Substitutions in a nanobody against a Francisella peptidase M15B domain

The surface this nanobody covers belongs to a peptidase M15B domain-containing protein from Francisella. It is made of loops and helices, with acidic side chains in one region and a mixture of basic and hydrophobic ones in another. All structures and binding outcomes here are computed predictions, not measurements.

Target sequence: MPSINFNSLDKKLHERPHFKQASDKDLFYWGKDVLSRDQYIHKNAFKPLKQMIADAKSEGVILEVLSIYRSYEYQEALISRHLDTGKTLEQIVKKVAIPGYSEHHTGLAIDFTTPDEDGLVTEAFEQTSAFVWLHKNANDYGFYMSYPRDNLQGMIYEPWHWCLKQYI

Starting nanobody: QVQLVESGGGLVQAGGSLRLSCAASGSISEFNVMGWYRQAPGKQRELVATIRRTGTTRYADSVKGRFTISRDNAKNTVYLQMNSLKPEDTAVYYCRHRQGLTGFVDDYWGQGTQVTVSS

Modelled complex:
């Protein structure tokens, strides 16, 4: 895989918080995501996430997992796949964290979707019952929306992205 | 960029069947969802059915049991088998292709194909 030169980018991207990649011993197998990919989760988030999904389901709300742990290598490969669609690196990094700067590296961050979104995520997730439920309840399980509108990190609004904050 | 080519619409008597096809071409991401929406005169465009690349389907309540969505991933083609057609199924049917991950979702619509169900 060809190396991408991230050092040529706007230095403000490197001023965001850096996240150490979770060690293998701290990761539990979660299961298949909505794209039938194997997902791994930080051990500290396993039970809280399992309970949160079960409780939402008991209220008729389906929370689907799109993404959890991402290695540094996975994050670079993700950017490379976006480059292959014809987007420029500058366009991609406005929405996709560069390797080392994604909360997903911790295994504590979850991208949610719901059946009405057909396994994809956009800002339209904000209009779903899944988001309404998360916004009301997720803090009781230790999960917080990391990138609300006008967040201090300069990330786009990500209503789908929730991170366990008890151990960060 | 993705282009969508729809086919299979037409005029049919109530109780009849039609099969719609939509082929996607261009820069197709492996992470995609295809589906059908419809718009009757004077109404909002509404979901008919979607299918994920994994084969997972979703249907509007009004078509469950009568319509079947399927796809051929090698051809990037989605199909809608419409059985037991009713006059209220009369609409322009639009193919939709959404692709991407992590805040990058590109959304493409076909030009639409007319389905007319006579009583």
């Amino acid at each position: 895989m060809p190396s991408i030169n991230f050092n040529s980018l706007d230095k403000k991207l490197h001023e965001r918080p850096h996240f150490k990649q979770a060690s293998d011993k701290d990761l539990f197998y979660w299961g298949k995501d909505v794209l039938s990919r194997d997902q791994y989760i930080h051990k500290n988030a396993f039970k809280p996430l399992k309970q949160m999904i079960a409780d939402a389901k008991s209220e008729g709300v389906i929370l689907e997992v799109l993404s959890i742990y991402r290695s540094y290598e996975y994050q670079e490969a993700l950017i490379s796949r976006h480059l292959d669609t014809g987007k420029t690196l500058e366009q991609i990094v406005k929405k996709v964290a560069i390797p080392g700067y994604s909360e997903h590296h911790t295994g504590l961050a979850i991208d949610f979707t719901t059946p009405d979104e057909d396994g994809l995520v956009t800002e339209a997730f904000e209009q779903t019952s899944a988001f309404v439920w998360l916004h009301k309840n997720a803090n009781d399980y230790g999960f917080y929306m990391s990138y609300p509108r006008d967040n201090l990190q300069g990330m786009i609004y990500e209503p789908w992205h929730w991170c366990l904050k008890q151990y960060i | 960029q993705v282009q969508l080519v729809e086919s299979g619409g037409g005029l049919v008597q109530a109780g009849g069947s039609l099969r719609l096809s939509c082929a996607a071409s261009g820069s197709i991401s492996e992470f995609n969802v295809m589906g059908w929406y419809r718009q009757a005169p004077g109404k909002q465009r509404e979901l008919v059915a979607t299918i994920r690349r994994t084969g997972t389907t979703r249907y509007a309540d009004s078509v469950k049991g009568r319509f079947t969505i399927s796809r051929d991933n090698a051809k990037n083609t989605v199909y809608l088998q419409m059985n037991s057609l009713k006059p209220e199924d009369t609409a322009v049917y639009y193919c939709r292709h959404r692709q991407g991950l992590t805040g990058f979702v590109d959304d493409y619509w076909g030009q639409g194909t007319q389905v007319t169900v006579s009583s």

Residues are numbered sequentially along each chain, not by an antibody scheme. At the start, the binder's CDR1 touches the target's Leu35, Asp118 and Leu120. CDR2 faces Glu64 and the stretch from Pro115 to Asp118, while CDR3 reaches from Leu120 to His82, Lys87 and Val96. Substitutions are always in the binder, and each variant is compared with its parent, the best design up to that point.

Could you assess whether phenylalanine 31 to asparagine, with aspartate 106 to glutamate, makes this a better or a worse binder?

Prediction: A better binder, and it becomes the parent. In CDR1, Asn31 rests against the target's Leu35 as the ring did, so that contact does not require an aromatic group. In CDR3, Glu106 only grazes the target's Lys87, where aspartate formed a salt bridge, and the binder's Arg52 loses a hydrogen bond to the target's Asp118 backbone. The contacts do not explain the gain.

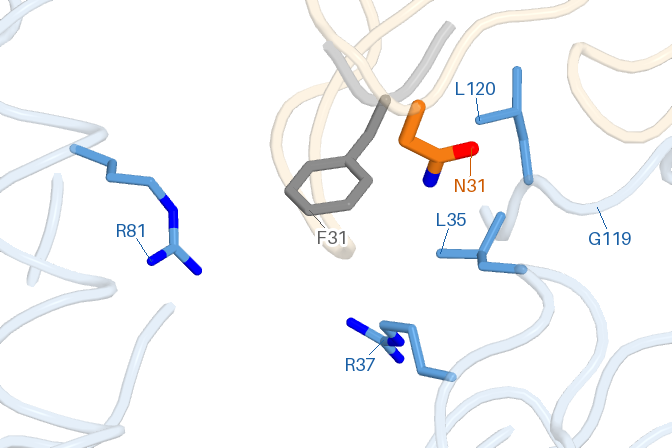
Phenylalanine 31 to asparagine near the target's Leu35, Gly119 and Leu120, with the old side chain gray, the new one orange and target residues blue. Throughout, dashed lines are the polar contacts of just the one model drawn; the description keeps to bonds found in a majority of the models.

Would you estimate that arginine 52 to tyrosine, with arginine 58 to isoleucine, improves, impairs or maintains binding?

Prediction: It likely impairs binding greatly, and the variant cannot be placed reliably on the target. In the parent, these CDR2 arginines form salt bridges, Arg52 with the target's Glu64 and Arg58 with Asp118. Neither replacement is charged, so the acidic patch presumably loses its partners.

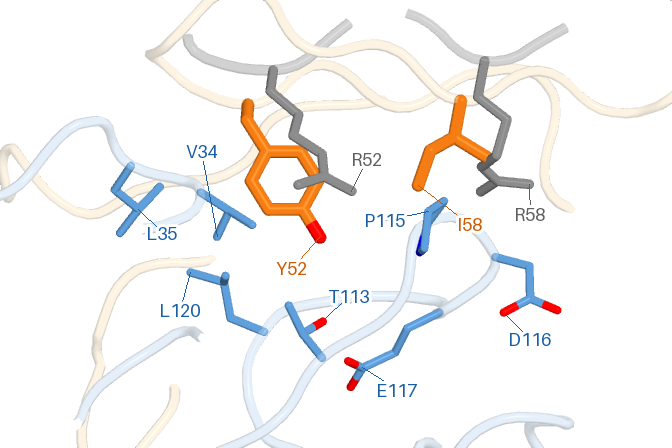
Arginine 52 to tyrosine and arginine 58 to isoleucine, with the target's Leu35, Pro115, Asp116 and Glu117.

Good or bad for binding: glycine 103 to glutamate, with phenylalanine 104 to serine?

Prediction: Bad. In CDR3, the Phe104 ring nestles among the target's His82, Lys87, Ile92, Lys95 and Val96, whereas the small, polar serine only skims part of that pocket. Glu103 lies against Lys95 but forms no salt bridge, and the backbone hydrogen bond that glycine made there is gone. Either loss could contribute.

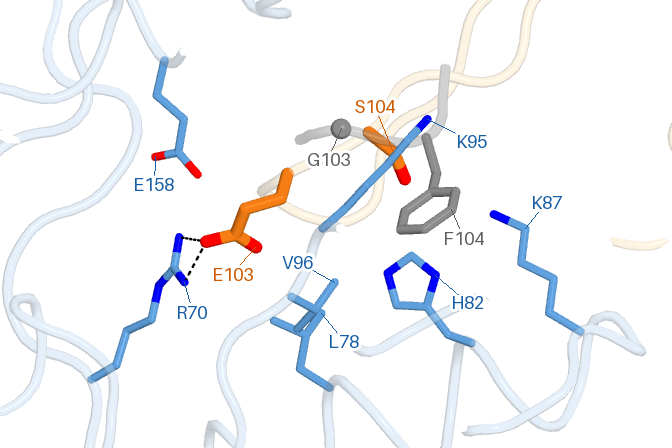
Glycine 103 to glutamate and phenylalanine 104 to serine, with the target's His82, Lys87, Lys95 and Val96.

Does valine 33 to leucine, with phenylalanine 104 to valine, strengthen the binder's hold on the target?

Prediction: No, binding gets much weaker, and no dependable bound arrangement emerges. The parent's Val33, in CDR1, sits against the target's Asp118 and Leu120, where a longer leucine may be crowded. Valine at 104 is hydrophobic but probably too short to span the ring's pocket.

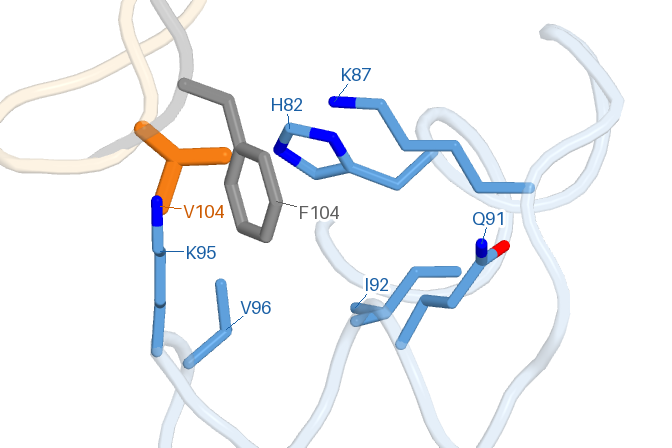
Phenylalanine 104 to valine, with the target's His82, Lys87, Ile92, Lys95 and Val96.

Can you tell me whether asparagine 31 to aspartate, with arginine 52 to histidine, affects binding?

Prediction: It seems to: binding weakens sharply. Asp31 trades contact with the target's Leu35 for a salt bridge with Arg81. His52, shorter than arginine and mostly neutral, leaves Glu64 and Asp118 for Leu35. The binder's Arg58 takes over the bridge to Glu64 but lets go of Asp116. The new charge pairs apparently do not make up for this rearrangement.

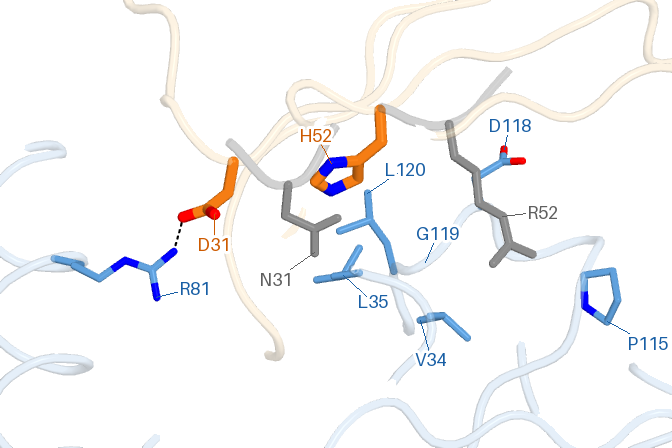
Asparagine 31 to aspartate and arginine 52 to histidine, with the target's Leu35, Arg81 and Asp118.

Is binding worse or better with serine 29 to isoleucine and valine 33 to alanine?

Prediction: Neither; it is about the same, and the parent stays. Ile29 gives CDR1 a contact with the target's Thr85, where serine had no lasting partner. Ala33 withdraws from Leu120 and scarcely reaches Asp118. Salt bridges appear from the binder's Arg96 to the target's Asp118 and from Glu106 to Lys87. Gains and losses may cancel, or each may matter little.

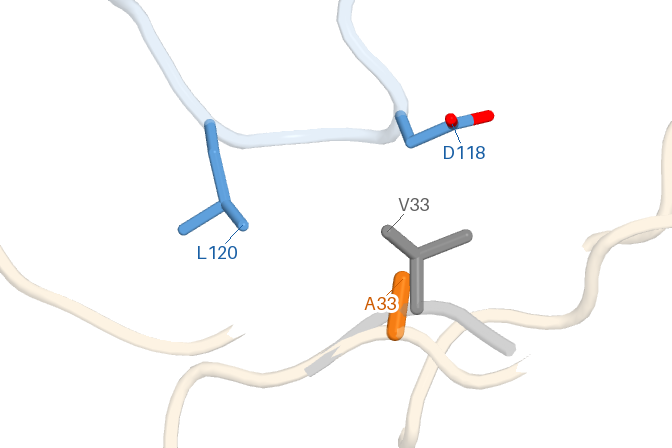
Valine 33 to alanine, with the target's Asp118 and Leu120.

Could you judge whether arginine 52 to tryptophan, with glutamate 106 to arginine, gives a better or a worse binder?

Prediction: A far worse binder, whose position on the target is uncertain. Tryptophan is bulky and cannot replace arginine's salt bridge with the target's Glu64. Arg106 also brings a positive charge to a position near the target's Lys87, which could add repulsion.

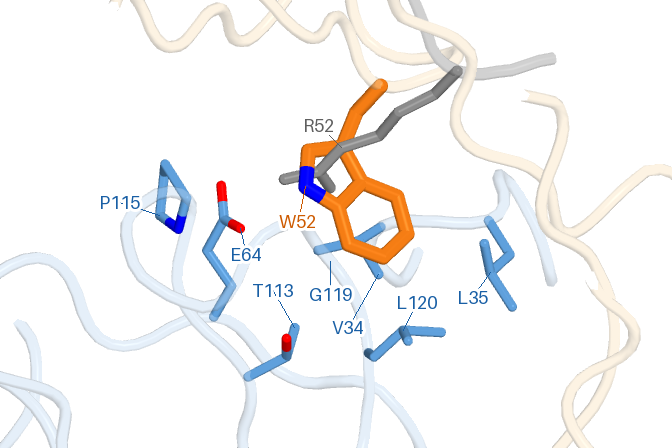
Arginine 52 to tryptophan, with the target's Val34, Leu35, Glu64 and Pro115.

Is asparagine 31 to arginine, with arginine 52 to histidine, likely to improve, impair or maintain binding?

Prediction: It likely impairs binding severely, with no trustworthy complex to inspect. The binder keeps roughly its net charge, but the arginine moves from a position facing the target's Glu64 to one beside hydrophobic Leu35. This suggests that the placement of a charge matters more than the total.

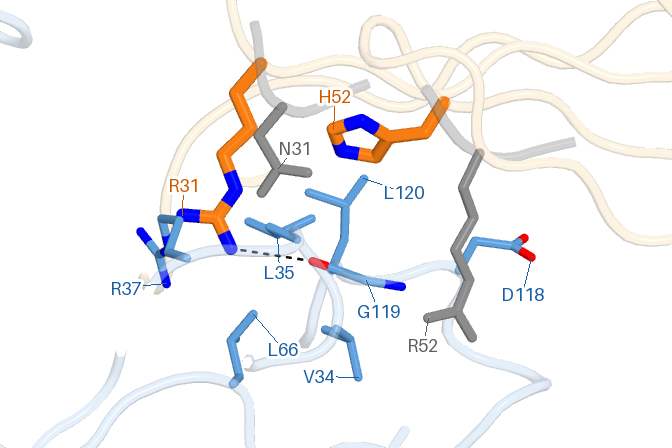
Asparagine 31 to arginine and arginine 52 to histidine, with the target's Leu35, Arg37 and Asp118.

Good or bad for binding: asparagine 31 to leucine, with glycine 103 to leucine?

Prediction: Bad. Leu31 keeps the contact with the target's Leu35 and adds Leu120. Leu103 reaches Lys95, Ile156 and Trp160, but lacks glycine's backbone hydrogen bond to Lys95. The added hydrophobic contact brings no predicted benefit, perhaps because a large side chain at 103 strains the loop.

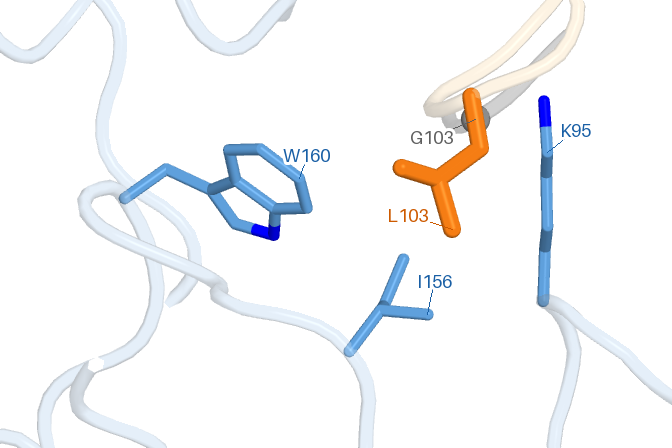
Glycine 103 to leucine, with the target's Lys95, Ile156 and Trp160.

Does asparagine 31 to phenylalanine, with valine 105 to isoleucine, tighten the binder's grip?

Prediction: No, binding gets weaker. The restored Phe31 meets the target's Leu35, and Ile105 in CDR3 lies against Leu120 and Thr122, just as their predecessors did. The binder even regains the hydrogen bond from Arg52 to the Asp118 backbone and the salt bridge from position 106 to Lys87. These contacts do not account for the decline, though the result fits a preference for asparagine at 31.

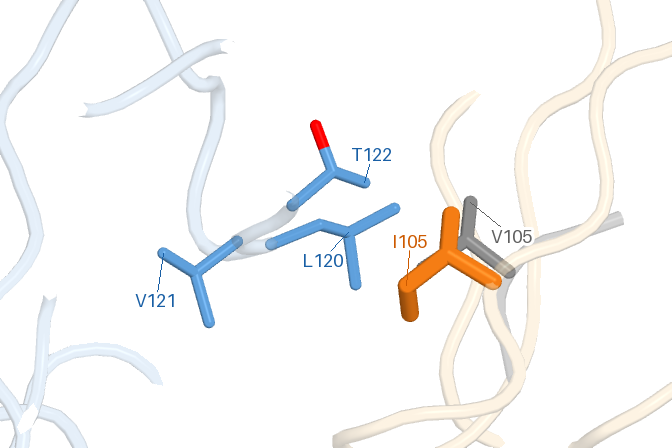
Valine 105 to isoleucine, with the target's Leu120, Val121 and Thr122.

Can you say whether valine 33 to alanine, with threonine 102 to aspartate, affects binding?

Prediction: It seems to: binding improves, and both substitutions pass into the new parent. In CDR3, Thr102 leaned on the target's Trp160. Asp102 instead forms a salt bridge with Arg70, hydrogen-bonds to His82 and touches Leu78 and Val96. Ala33 keeps Asp118 but gives up Leu120, and the binder's Arg98 gains a salt bridge with Asp118. Because Ala33 also appeared in a neutral variant, the carboxylate facing Arg70 is the likelier cause, although it is not tested alone.

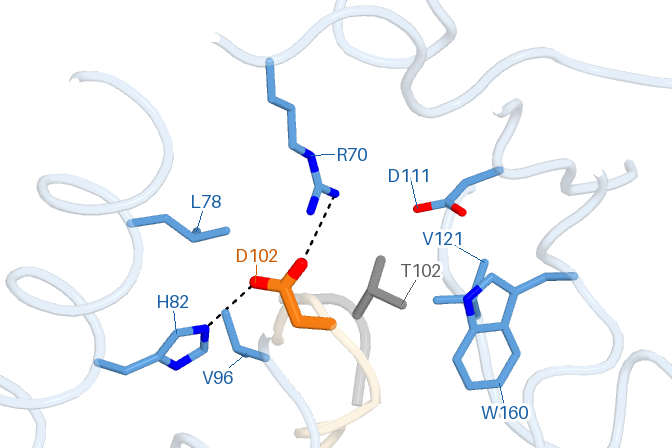
Threonine 102 to aspartate, with the target's Arg70, Leu78, His82, Val96 and Trp160.

Is binding worse or better with leucine 101 to histidine and phenylalanine 104 to valine?

Prediction: Worse. In CDR3, His101 settles against the target's Leu78, which leucine only brushed. Val104 retains His82 and Lys95 but no longer reaches Lys87, Ile92 or Val96. The binder's Asp102 also loses hold of Leu78, His82 and Val96, so an underfilled pocket may unsettle the rest of the loop.

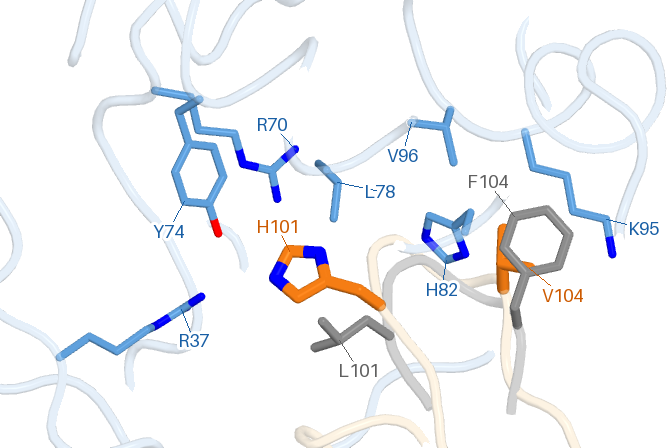
Leucine 101 to histidine and phenylalanine 104 to valine, with the target's Leu78, His82, Lys95 and Val96.

Could you assess whether arginine 53 to methionine, with arginine 58 to serine, yields a better or a worse binder?

Prediction: A much worse binder. Position 53 in CDR2 has no stable target contact with either residue. Arg58 lies along the target's Pro115 and Asp116, and serine engages neither. That loss is the more direct explanation, though removing both positive charges may also reduce attraction to this acidic region.

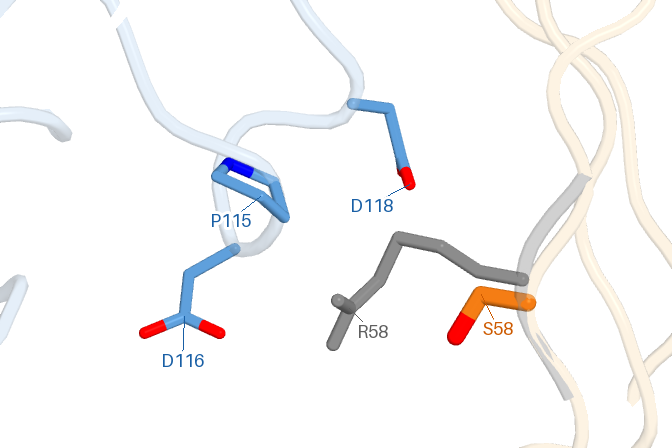
Arginine 58 to serine, with the target's Pro115, Asp116 and Asp118.

Would you expect leucine 101 to isoleucine, with glycine 103 to alanine, to improve, impair or maintain binding?

Prediction: It likely improves binding greatly, and this variant becomes the parent. Where leucine made only glancing contacts, Ile101 rests on the target's helical His82 and hydrogen-bonds to it through the binder's backbone. Ala103 fits against Lys95 and Trp160. The gain comes despite losing glycine's hydrogen bond to Lys95 and the contacts of the binder's Asp102 with His82 and Val96. Both new residues restrict backbone motion and may steady CDR3, but their contributions cannot be separated.

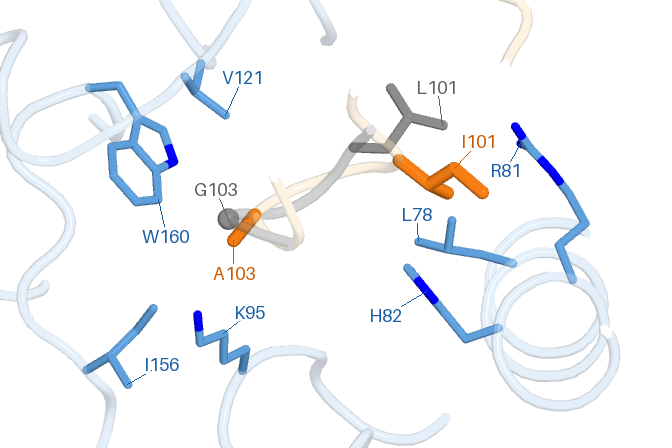
Leucine 101 to isoleucine and glycine 103 to alanine, with the target's Leu78, His82, Lys95 and Trp160.

Good or bad for binding in this parent: asparagine 31 to aspartate, with arginine 52 to histidine?

Prediction: Very bad, and this time the pair has no reliable placement on the target. The parent's Asn31 now touches the target's Leu35 and Leu120 and hydrogen-bonds to the Gly119 backbone, a role that aspartate may fill poorly. Histidine again removes the positive charge facing Glu64. The changes in CDR3 do not rescue the combination.

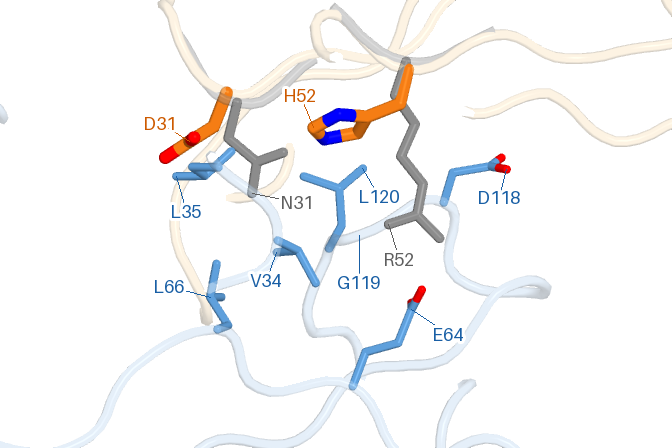
Asparagine 31 to aspartate and arginine 52 to histidine, laid onto the earlier design's pose, with the target's Leu35, Glu64 and Gly119.

Does aspartate 102 to asparagine, with phenylalanine 104 to leucine, strengthen the binder's hold?

Prediction: No, binding gets far weaker. Asn102 stays against the target's Leu78 and relieves a close approach of like charges with Asp111, but it forfeits the salt bridge with Arg70. Leu104 keeps His82, Lys95 and Val96 while losing Lys87 and Ile92. The binder's Arg58 also drops its bridge to Asp116. Both the missing charge and the missing ring are plausible causes.

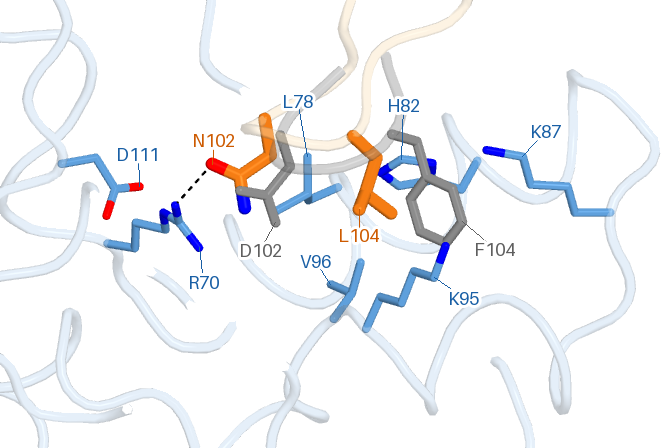
Aspartate 102 to asparagine and phenylalanine 104 to leucine, with the target's Arg70, His82, Lys87 and Asp111.

Can you tell me whether arginine 52 to proline, with glycine 100 to aspartate, affects binding?

Prediction: It seems to: binding weakens greatly, and the complex cannot be modelled with confidence. Proline removes the salt bridge to the target's Glu64 and may distort CDR2. Gly100, in CDR3, only brushes the target's Leu120, and aspartate would put a charge near that hydrophobic side chain.

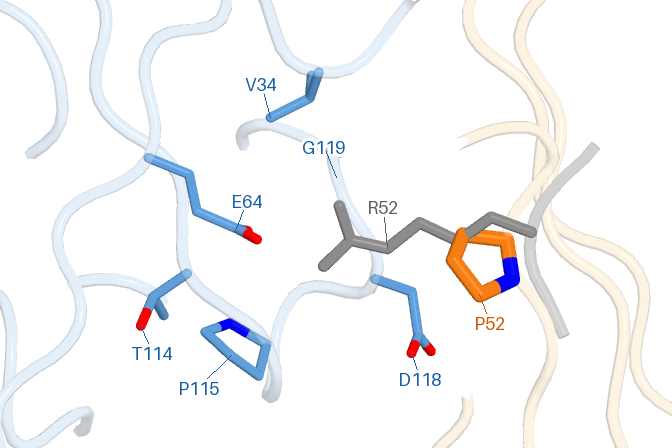
Arginine 52 to proline, laid onto the earlier design's pose, with the target's Glu64, Pro115 and Asp118.

Is binding worse or better with isoleucine 101 to leucine and phenylalanine 104 to leucine?

Prediction: Much worse. Leu101 keeps the backbone hydrogen bond to the target's His82 and adds contact with Arg81, so that bond does not require isoleucine. Leu104 reaches most of the pocket but misses Ile92. The binder's Ala103 also loses Lys95, and Arg58 its bridge to Asp116. These modest changes explain the large drop only in part; the fit of a flat ring may be what leucine cannot reproduce.

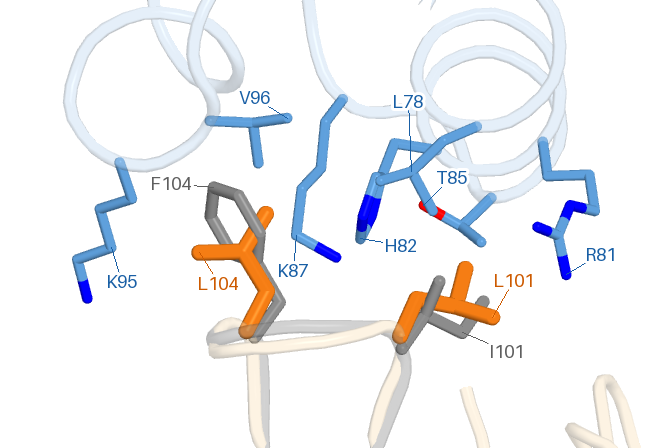
Isoleucine 101 to leucine and phenylalanine 104 to leucine, with the target's Arg81, His82, Lys87, Lys95 and Val96.

The best design overall is the variant that introduced Ile101 and Ala103, which also carries Asn31, Ala33, Asp102 and Glu106. It is predicted to bind far better than the starting nanobody, and its interface is modelled with confidence.

Final nanobody: QVQLVESGGGLVQAGGSLRLSCAASGSISENNAMGWYRQAPGKQRELVATIRRTGTTRYADSVKGRFTISRDNAKNTVYLQMNSLKPEDTAVYYCRHRQGIDAFVEDYWGQGTQVTVSS

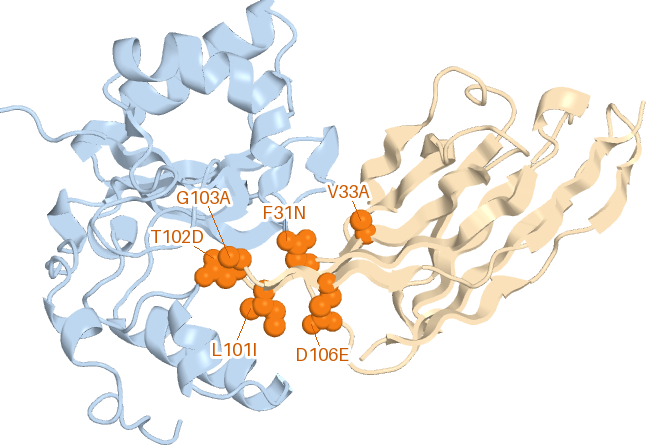
The whole final complex, with the target pale blue, the binder pale orange and side chains that differ from the start as orange spheres.

What does this target want from a binder? Since substitutions came in pairs, the preferences at single positions are inferences. On the acidic side, the predictions favor long, positive side chains: the binder's Arg52 for the target's Glu64, Arg58 for Asp116 and Asp118, and Arg98 for Glu117 and Asp118, with Thr50 hydrogen-bonding to Asp118. Nearby, they favor a neutral, polar Asn31 beside the target's Leu35 and Gly119, and a small alanine or valine at 33.

In CDR3, the predictions favor the binder's Phe104 in the pocket lined by the target's His82, Lys87, Ile92, Lys95 and Val96. They also favor isoleucine at 101 against His82, aspartate at 102 facing Arg70, a compact alanine at 103 beside Trp160, and valine at 105 against Leu120 and Thr122. They argue against replacing Arg52 or Arg58, shrinking Phe104, placing a large residue at 103, or adding hydrophobic bulk simply to make more contacts.